# Fitting a nanobody around a methionine on aspartate dehydrogenase

A methionine sits at the heart of this site on aspartate dehydrogenase from a Lachnospiraceae bacterium, with aromatic rings beside it and charged residues around the rim. Here a script mutates a nanobody against that surface, each step starting from the running best. All structures are computer models, and every effect on binding is predicted from them rather than measured.

Target sequence: MFGRKKKAENSISYDPKTQRPAMRVSICTGEKVAGFIENDTGRFHDMFLIHDNKDLQRFCDMTGTTPEDLEKIY

Starting nanobody: EVQLQESGGGLVQAGGSLRLSCAASGSTSGINYMGWYRQAPGKQREVVAVINSDGIILYVDSVKGRFTISRDNAKNTVYLQMNSLKPEDTAVYYCNVGFNGRLSYGEWGKGTLVTVSS

The predicted pose of the binder on its target:
Amino acid sequence: MFGRKKKAENSISYDPKTQRPAMRVSICTGEKVAGFIENDTGRFHDMFLIHDNKDLQRFCDMTGTTPEDLEKIY
Amino acid sequence: EVQLQESGGGLVQAGGSLRLSCAASGSTSGINYMGWYRQAPGKQREVVAVINSDGIILYVDSVKGRFTISRDNAKNTVYLQMNSLKPEDTAVYYCNVGFNGRLSYGEWGKGTLVTVSS
């Protein structure tokens, strides 16, 4: 939780203690999917296709990171 | 070869509610995430809410606490319950689905217009 009364401010089911934001990038096409990595298992949970830099920035804002810091996987 | 059918848009007064539906049909095996995007006049399309096959949900900040996404996997249908609507929610709302591991999309629906008058 994010520690506020409105801990559901993001109304999210992901838990930043056990999951972390990431972006999967296709080597073949350069296409990108926003999602979360489960810390314990390494499983990637796809969330939505990043069509442009606005989508990327939106995901980063929603998850409290930056495009520079966002973990990338292939 | 998946087809998306959005419904539920319309004209509503500020403070009102609408419920959007998007049914996927055809080759629906492998659908992973389902979501809603919107495009206001003169703006780029933006993500609103997404839910994936594992039940993880994200909302854009401007709709948190007002909108609720859900899905019915037996019907391959995603819903967006929109409460406490504001004029700035006026947009064409699009449904999108994504398939496991591939970026060859993700079909888009035709969109359903939501107009919120003050």
């Amino acid at each position: 939780m994010f520690g506020r009364k409105k801990k559901a401010e993001n109304s999210i089911s992901y838990d930043p203690k056990t999951q972390r934001p990431a972006m999967r990038v296709s080597i073949c096409t350069g296409e990108k999917v926003a999602g979360f990595i489960e810390n314990d298992t390494g499983r990637f949970h796809d969330m939505f296709l990043i069509h442009d830099n606005k989508d990327l920035q939106r995901f980063c804002d929603m998850t409290g990171t930056t495009p520079e810091d966002l973990e990338k996987i292939y | 070869e998946v087809q998306l059918q959005e419904s539920g848009g319309g004209l509503v007064q500020a403070g009102g509610s609408l419920r959007l539906s998007c049914a996927a049909s055809g080759s629906t095996s492998g659908i992973n995430y389902m979501g809603w995007y919107r495009q206001a006049p003169g703006k780029q399309r933006e993500v609103v809410a997404v839910i994936n096959s594992d039940g993880i949900i994200l909302y854009v900040d401007s709709v948190k606490g007002r909108f609720t996404i859900s899905r019915d996997n037996a019907k391959n249908t995603v819903y967006l319950q929109m409460n406490s609507l504001k004029p700035e929610d006026t947009a064409v709302y699009y449904c999108n689905v994504g398939f496991n591991g591939r970026l060859s999309y993700g079909e888009w629906g035709k969109g359903t217009l939501v107009t919120v008058s003050s």

Numbering runs sequentially along each chain, without an antibody scheme. The methionine is the target's M47, contacted by the binder's Y33 in the first binding loop, CDR1, and by V50, N52, I56 and L58 in CDR2. CDR3 lies against the target's E31, V33 and L49.

## Step 1: N32→D and Y33→L

In CDR1, N32 grazes the target's D46, while Y33 rests against D46, M47 and F48. With both replaced, predicted binding is much weaker. No reliable pose emerges, so the contacts cannot tell us whether the added charge or the missing ring is responsible.

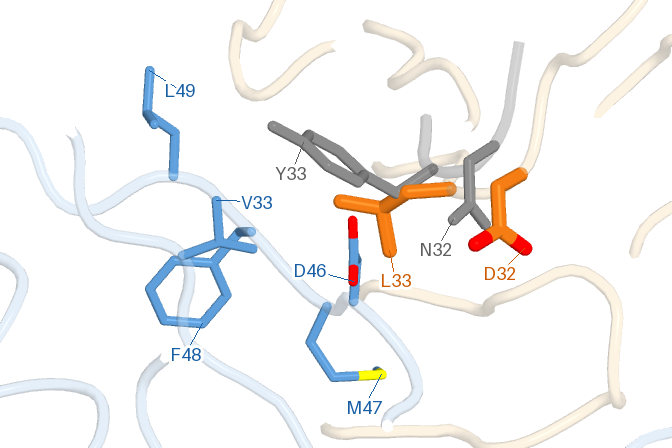
N32→D and Y33→L near target D46, M47 and F48, with old side chains gray, new ones orange and target residues blue. Dashes in these pictures mark polar contacts in a single prediction; some don't hold up in repeat predictions, and the text doesn't count them.

## Step 2: Y105→D and G106→N

CDR3's Y105 touches the target's E31 and L49, and G106 has no lasting partner. The pair comes out ahead in the prediction and becomes the running best. D105 gives up the tyrosine's contacts, but N106 reaches L49 and hydrogen-bonds to the target's H51, which may more than repay the loss.

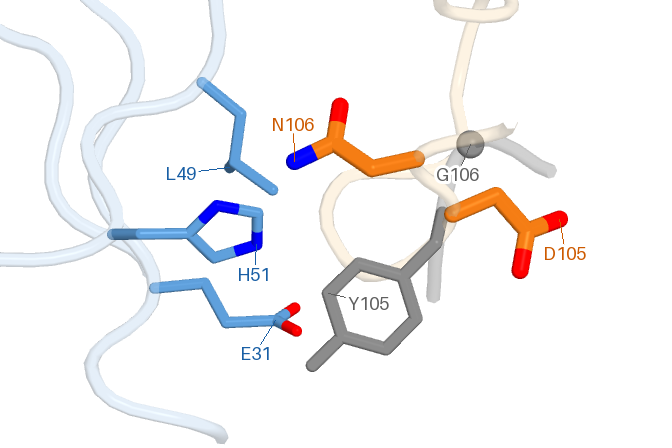
Y105→D and G106→N beside target E31, L49 and H51.

## Step 3: N32→D and Y33→L

The same CDR1 mutations now go into the new running best, where N32 still brushes target D46 and Y33 covers D46, M47 and F48. The variant falls far behind in the prediction. L33 keeps only F48, and D32 has no stable contact. The binder shifts, gaining backbone hydrogen bonds to the target's I12 and Y14 but losing its salt bridge to R43 and CDR3 contacts with E31 and L49. The original CDR1 may help position the whole interface.

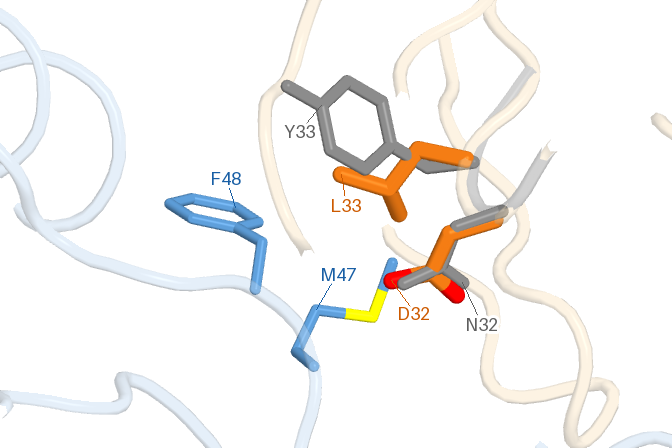
N32→D and Y33→L near target M47 and F48, with the old binder overlaid on the new pose.

## Step 4: Y33→D and N52→H

Binder residues Y33 and N52 both touch the target's M47, and N52 also hydrogen-bonds to the backbone of D46. Predicted binding is far weaker. The model cannot place this variant with confidence, though an aspartate next to the acidic D46 is a plausible liability.

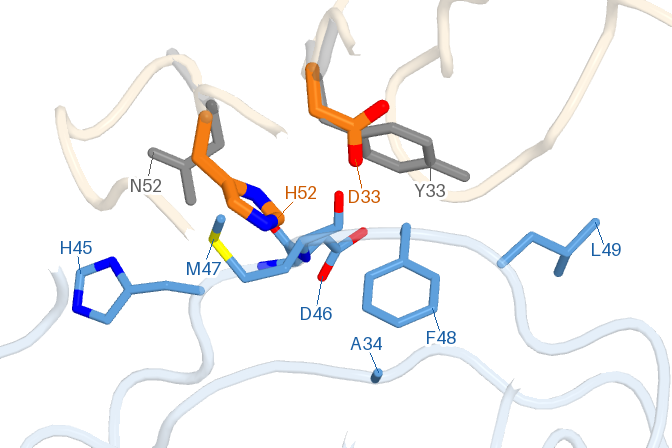
Y33→D and N52→H laid onto the earlier pose, by target D46, M47 and F48.

## Step 5: N52→T and L103→K

This step replaces N52, the partner of the target's D46 backbone, and CDR3's L103, which leans on target E31 and V33. It comes out far behind in the prediction, with no dependable pose. Threonine may be too short to make the asparagine's bond, but the lysine could matter too.

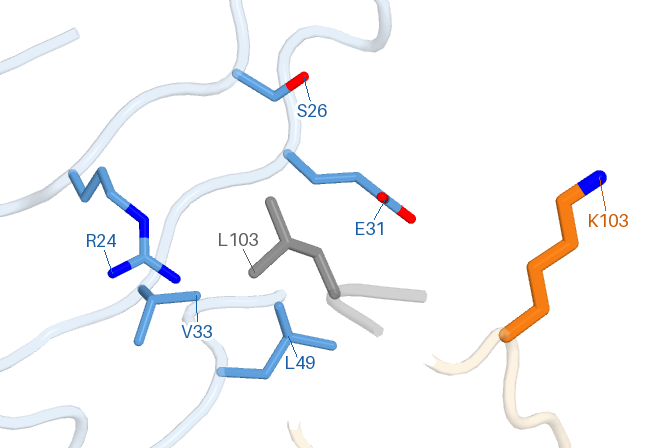
L103→K laid onto the earlier pose, near target E31, V33 and L49.

## Step 6: Y33→M

Only the binder's tyrosine over target D46, M47 and F48 changes here. Predicted binding is much weaker. M33 touches the same residues, so the contacts alone do not explain the drop. Perhaps a flat, rigid ring fits this surface in a way a flexible chain cannot.

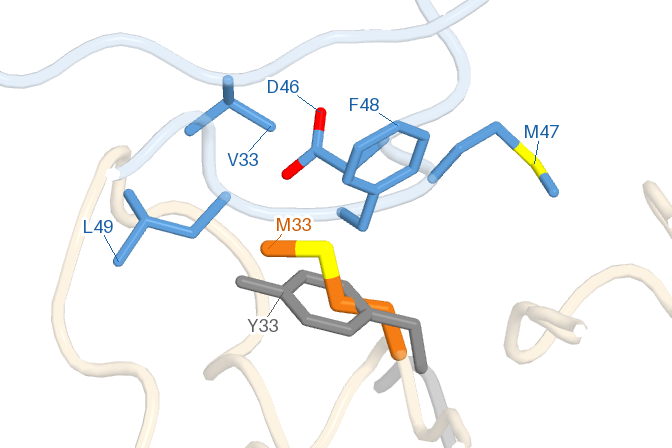
Y33→M against target D46, M47 and F48.

## Step 7: I56→V and Y59→Q

In CDR2, I56 nestles among the target's Y14, F36, H45 and M47, while Y59 only skims N10, S11 and M62. The prediction puts this variant far behind and leaves its placement uncertain. Valine may underfill the hydrophobic patch, although neither mutation is tested alone.

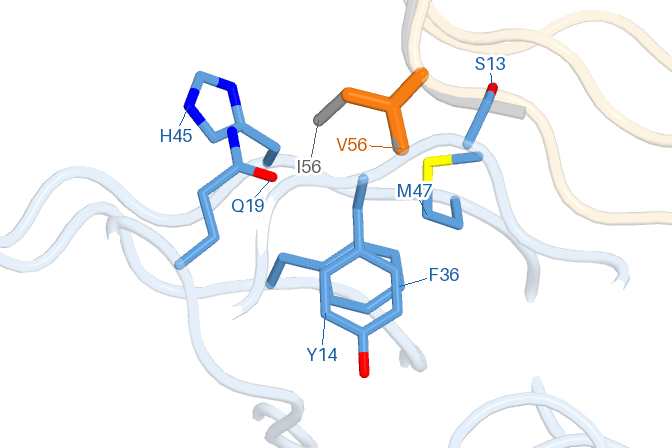
I56→V among target Y14, F36, H45 and M47.

## Step 8: D54→N and N106→D

CDR2's D54 forms a salt bridge with the target's R43 and a hydrogen bond with H45; CDR3's N106 meets target L49 and H51. Exchanging acid and amide makes predicted binding much weaker. There is no trustworthy pose to inspect, but a neutral N54 cannot form a salt bridge, which is one likely cost.

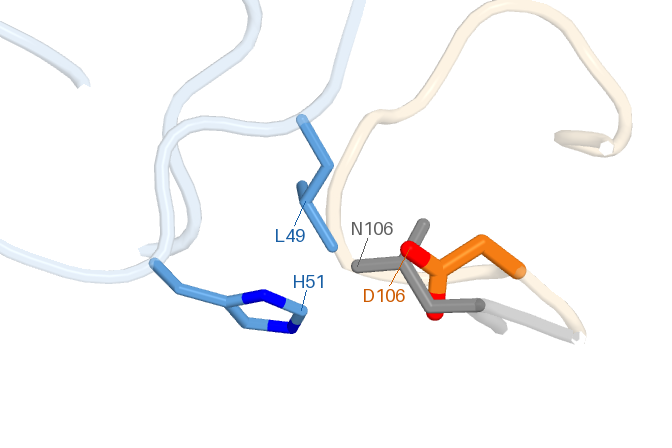
N106→D laid onto the earlier pose, beside target L49 and H51.

## Step 9: S29→F and N106→G

S29 in CDR1 has no consistent contact, whereas N106 engages the target's L49 and H51. Predicted binding is weaker. Neither new residue holds on to the target, and the binder's L103 loses target V33. Removing the side chain at 106 seems the likelier cause, though F29 cannot be excluded.

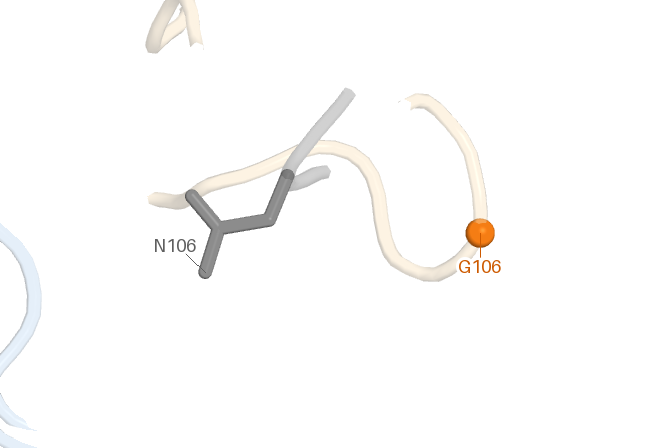
N106→G with the old binder overlaid on the new pose and no target residue close enough to draw.

## Step 10: Y33→V and V50→M

The binder's Y33 spans target D46, M47 and F48, and V50 also presses against M47. This combination lands far behind in the prediction, without a settled pose. Shrinking one side chain while lengthening the other may spoil the fit around M47.

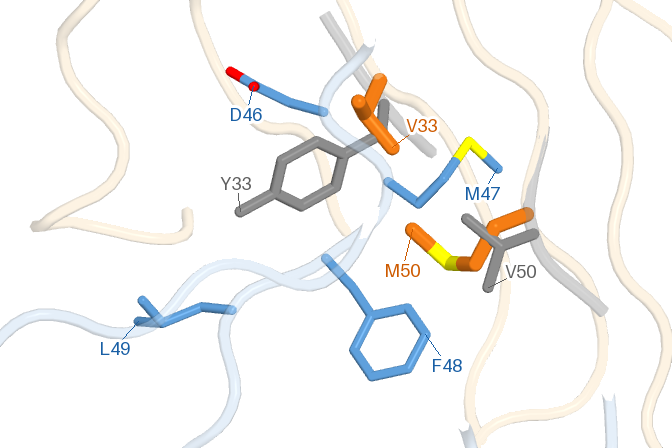
Y33→V and V50→M near target D46, M47 and F48.

## Step 11: I57→N and L58→W

CDR2's I57 lightly touches the target's S13, Y14 and M47, while L58 sits among F36, M47, F59 and M62. Much weaker predicted binding follows. No convincing complex forms in the model, possibly because tryptophan is too bulky for the leucine's space.

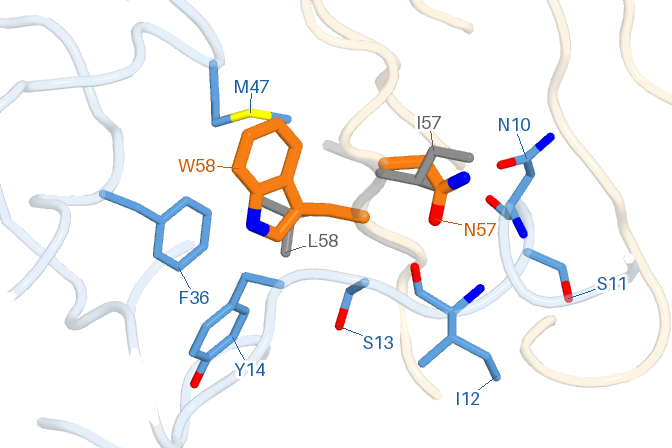
I57→N and L58→W laid onto the earlier pose, near target S13, Y14, F36 and M47.

## Step 12: N52→R

This single mutation removes the binder's asparagine that bonds to the target's D46 backbone and touches M47. It comes out far behind in the prediction. The pose is unresolved, but a long, charged side chain probably cannot reproduce that close fit.

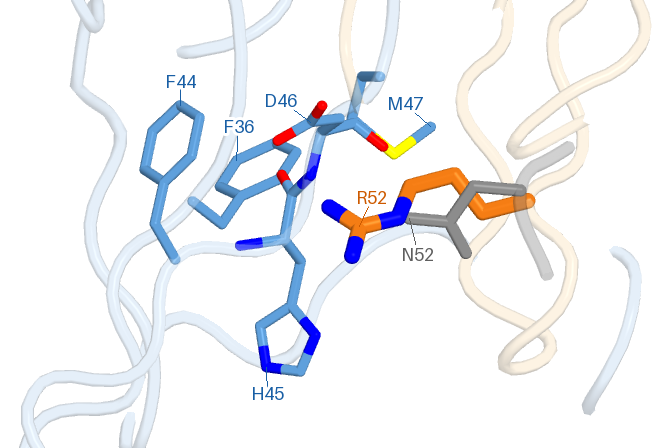
N52→R laid onto the earlier pose, by target H45, D46 and M47.

## Step 13: N52→W and D54→P

Together, N52 and D54 make CDR2's polar links to the target's R43, H45 and D46. Predicted binding is far weaker without them, and no clear pose remains. Tryptophan may crowd the site, while proline offers no charge and could distort the loop.

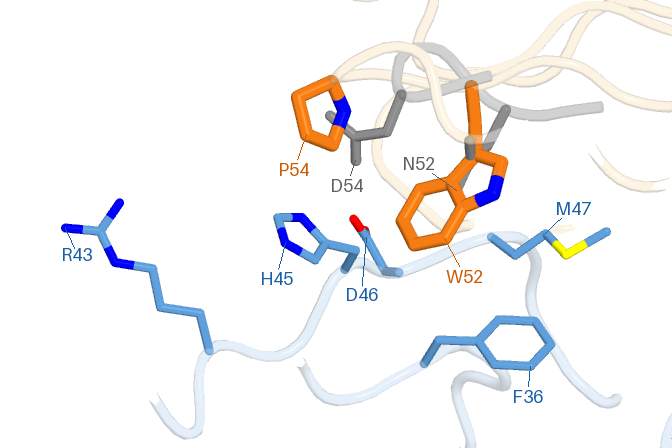
N52→W and D54→P near target R43, H45, D46 and M47.

## Step 14: L58→N and N106→S

The binder's L58 contacts target F36, M47, F59 and M62, and its N106 contacts L49 and H51. In the prediction, the variant trails far behind and cannot be placed reliably. A polar amide probably suits the leucine's oily surroundings poorly, and serine may fall short of H51.

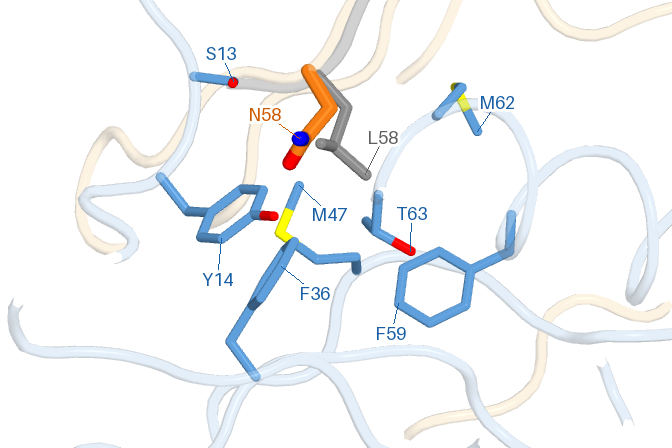
L58→N laid onto the earlier pose, among target F36, M47, F59 and M62.

## Step 15: N106→E

CDR3's N106 lies against the target's L49 and hydrogen-bonds to H51. With glutamate there, predicted binding is stronger, and the mutation joins the running best. E106 keeps both interactions and also rests against H51. Its extra length may allow a snugger fit, and its charge may suit the histidine.

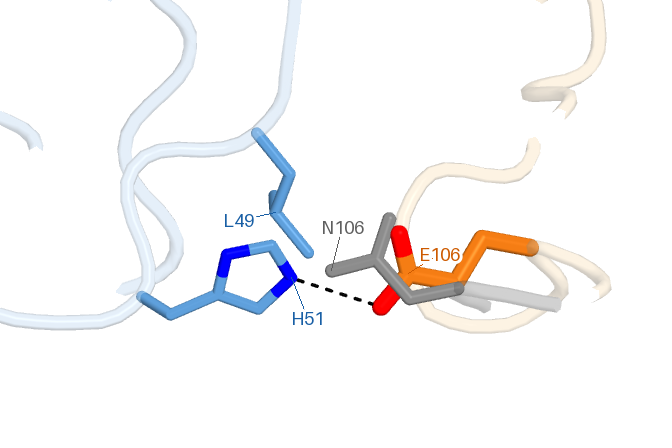
N106→E beside target L49 and H51.

## Step 16: N52→Q and D54→Y

The binder's N52 bonds to the target's D46 backbone, and D54 pairs with R43 and H45. These replacements come out far behind in the prediction, with no credible pose. Glutamine keeps the amide but may overshoot, and tyrosine lacks the charge to complement R43.

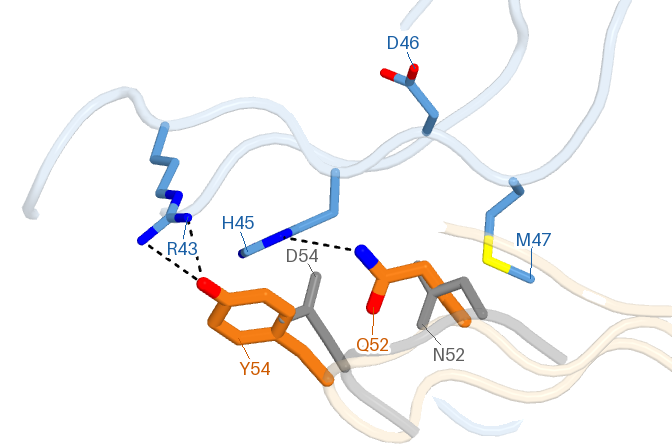
N52→Q and D54→Y near target R43, H45 and D46.

## Step 17: R102→G and S104→G

In CDR3, R102 has no persistent partner, while S104 touches the target's E31 and hydrogen-bonds to it through its own backbone. The variant comes out ahead in the prediction, so both glycines carry forward. G104 keeps the backbone bond and G102 makes no stable contact. No new contact explains the gain; glycine may let the loop settle more comfortably.

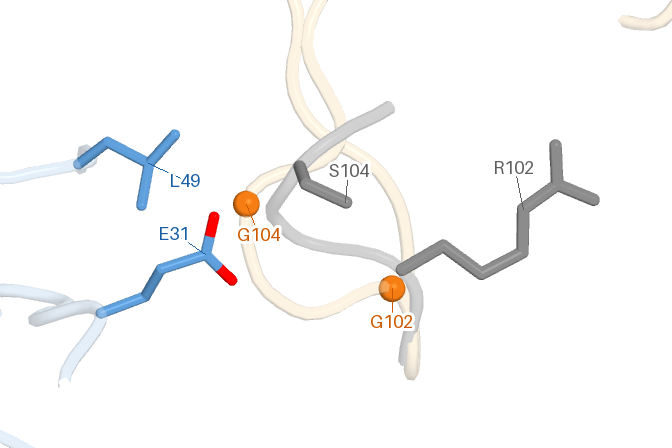
R102→G and S104→G near target E31 and L49.

## Step 18: Y33→E and N52→L

Y33 and N52 of the binder both meet the target's D46 and M47, with Y33 also reaching F48. Predicted binding is much weaker, and the pose is uncertain. Glutamate may be repelled by D46, and leucine's side chain cannot supply the asparagine's hydrogen bond.

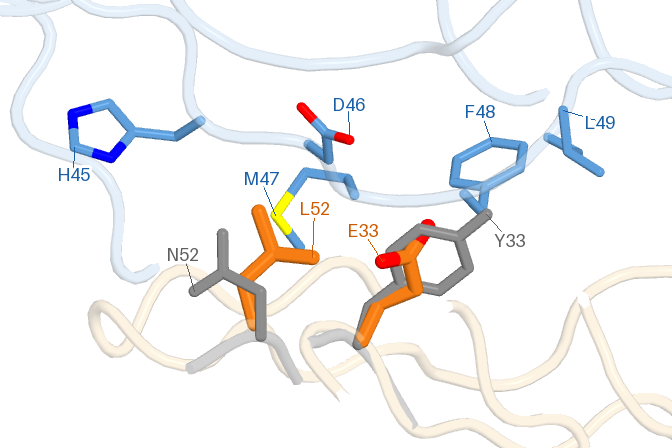
Y33→E and N52→L laid onto the earlier pose, by target D46, M47 and F48.

## Step 19: Y33→L and D54→G

This step changes the binder's ring over target D46, M47 and F48, and its acid facing R43 and H45. The prediction leaves it far behind. L33 retains D46 and M47 but misses F48, and G54 has no lasting contact. Binder residues I57 and E106 also lose their packing against target S13 and H51, respectively, suggesting a wider loosening.

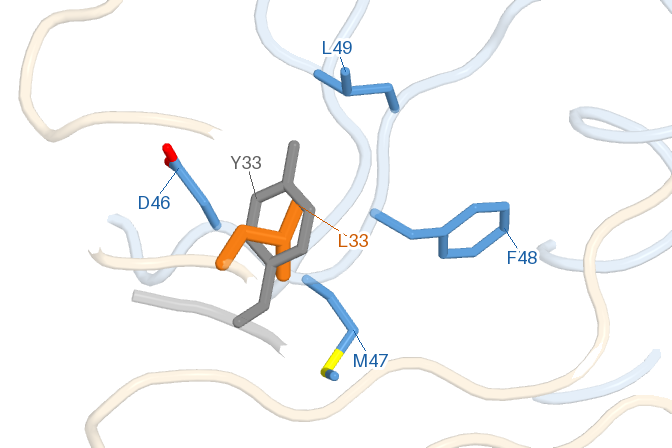
Y33→L near target D46, M47 and F48.

## What this target wants from a binder

The best design overall comes from step 17. It carries R102→G, S104→G, Y105→D and G106→E, all in CDR3, and its predicted binding is much stronger than the starting nanobody's, with a confidently modelled interface.

Final nanobody: EVQLQESGGGLVQAGGSLRLSCAASGSTSGINYMGWYRQAPGKQREVVAVINSDGIILYVDSVKGRFTISRDNAKNTVYLQMNSLKPEDTAVYYCNVGFNGGLGDEEWGKGTLVTVSS

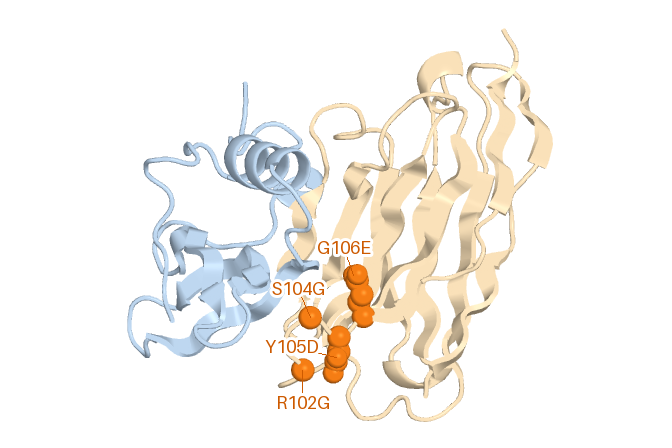
The final complex, with the target pale blue, the binder pale orange and side chains that differ from the start as orange spheres.

The predictions favor preserving the binder's core around target M47: tyrosine at 33 to cover D46, M47 and F48, and a compact asparagine at 52 to bond to the D46 backbone. Single mutations support both choices. They also favor an acid at 54 for target R43 and H45, and the branched hydrophobic V50, I56 and L58 against M47 and its aromatic neighbors, though that evidence comes from paired mutations. Framework contacts, including the salt bridge from binder E46 to target R58, persist but go untested.

In CDR3, the predictions favor glutamate at 106 to reach target L49 and H51, along with the glycine pair at 102 and 104, which preserves the backbone bond to target E31. The changes to avoid, as modelled, are removing the ring at 33, replacing the asparagine at 52, neutralizing 54, and resizing CDR2's hydrophobic side chains or making them polar.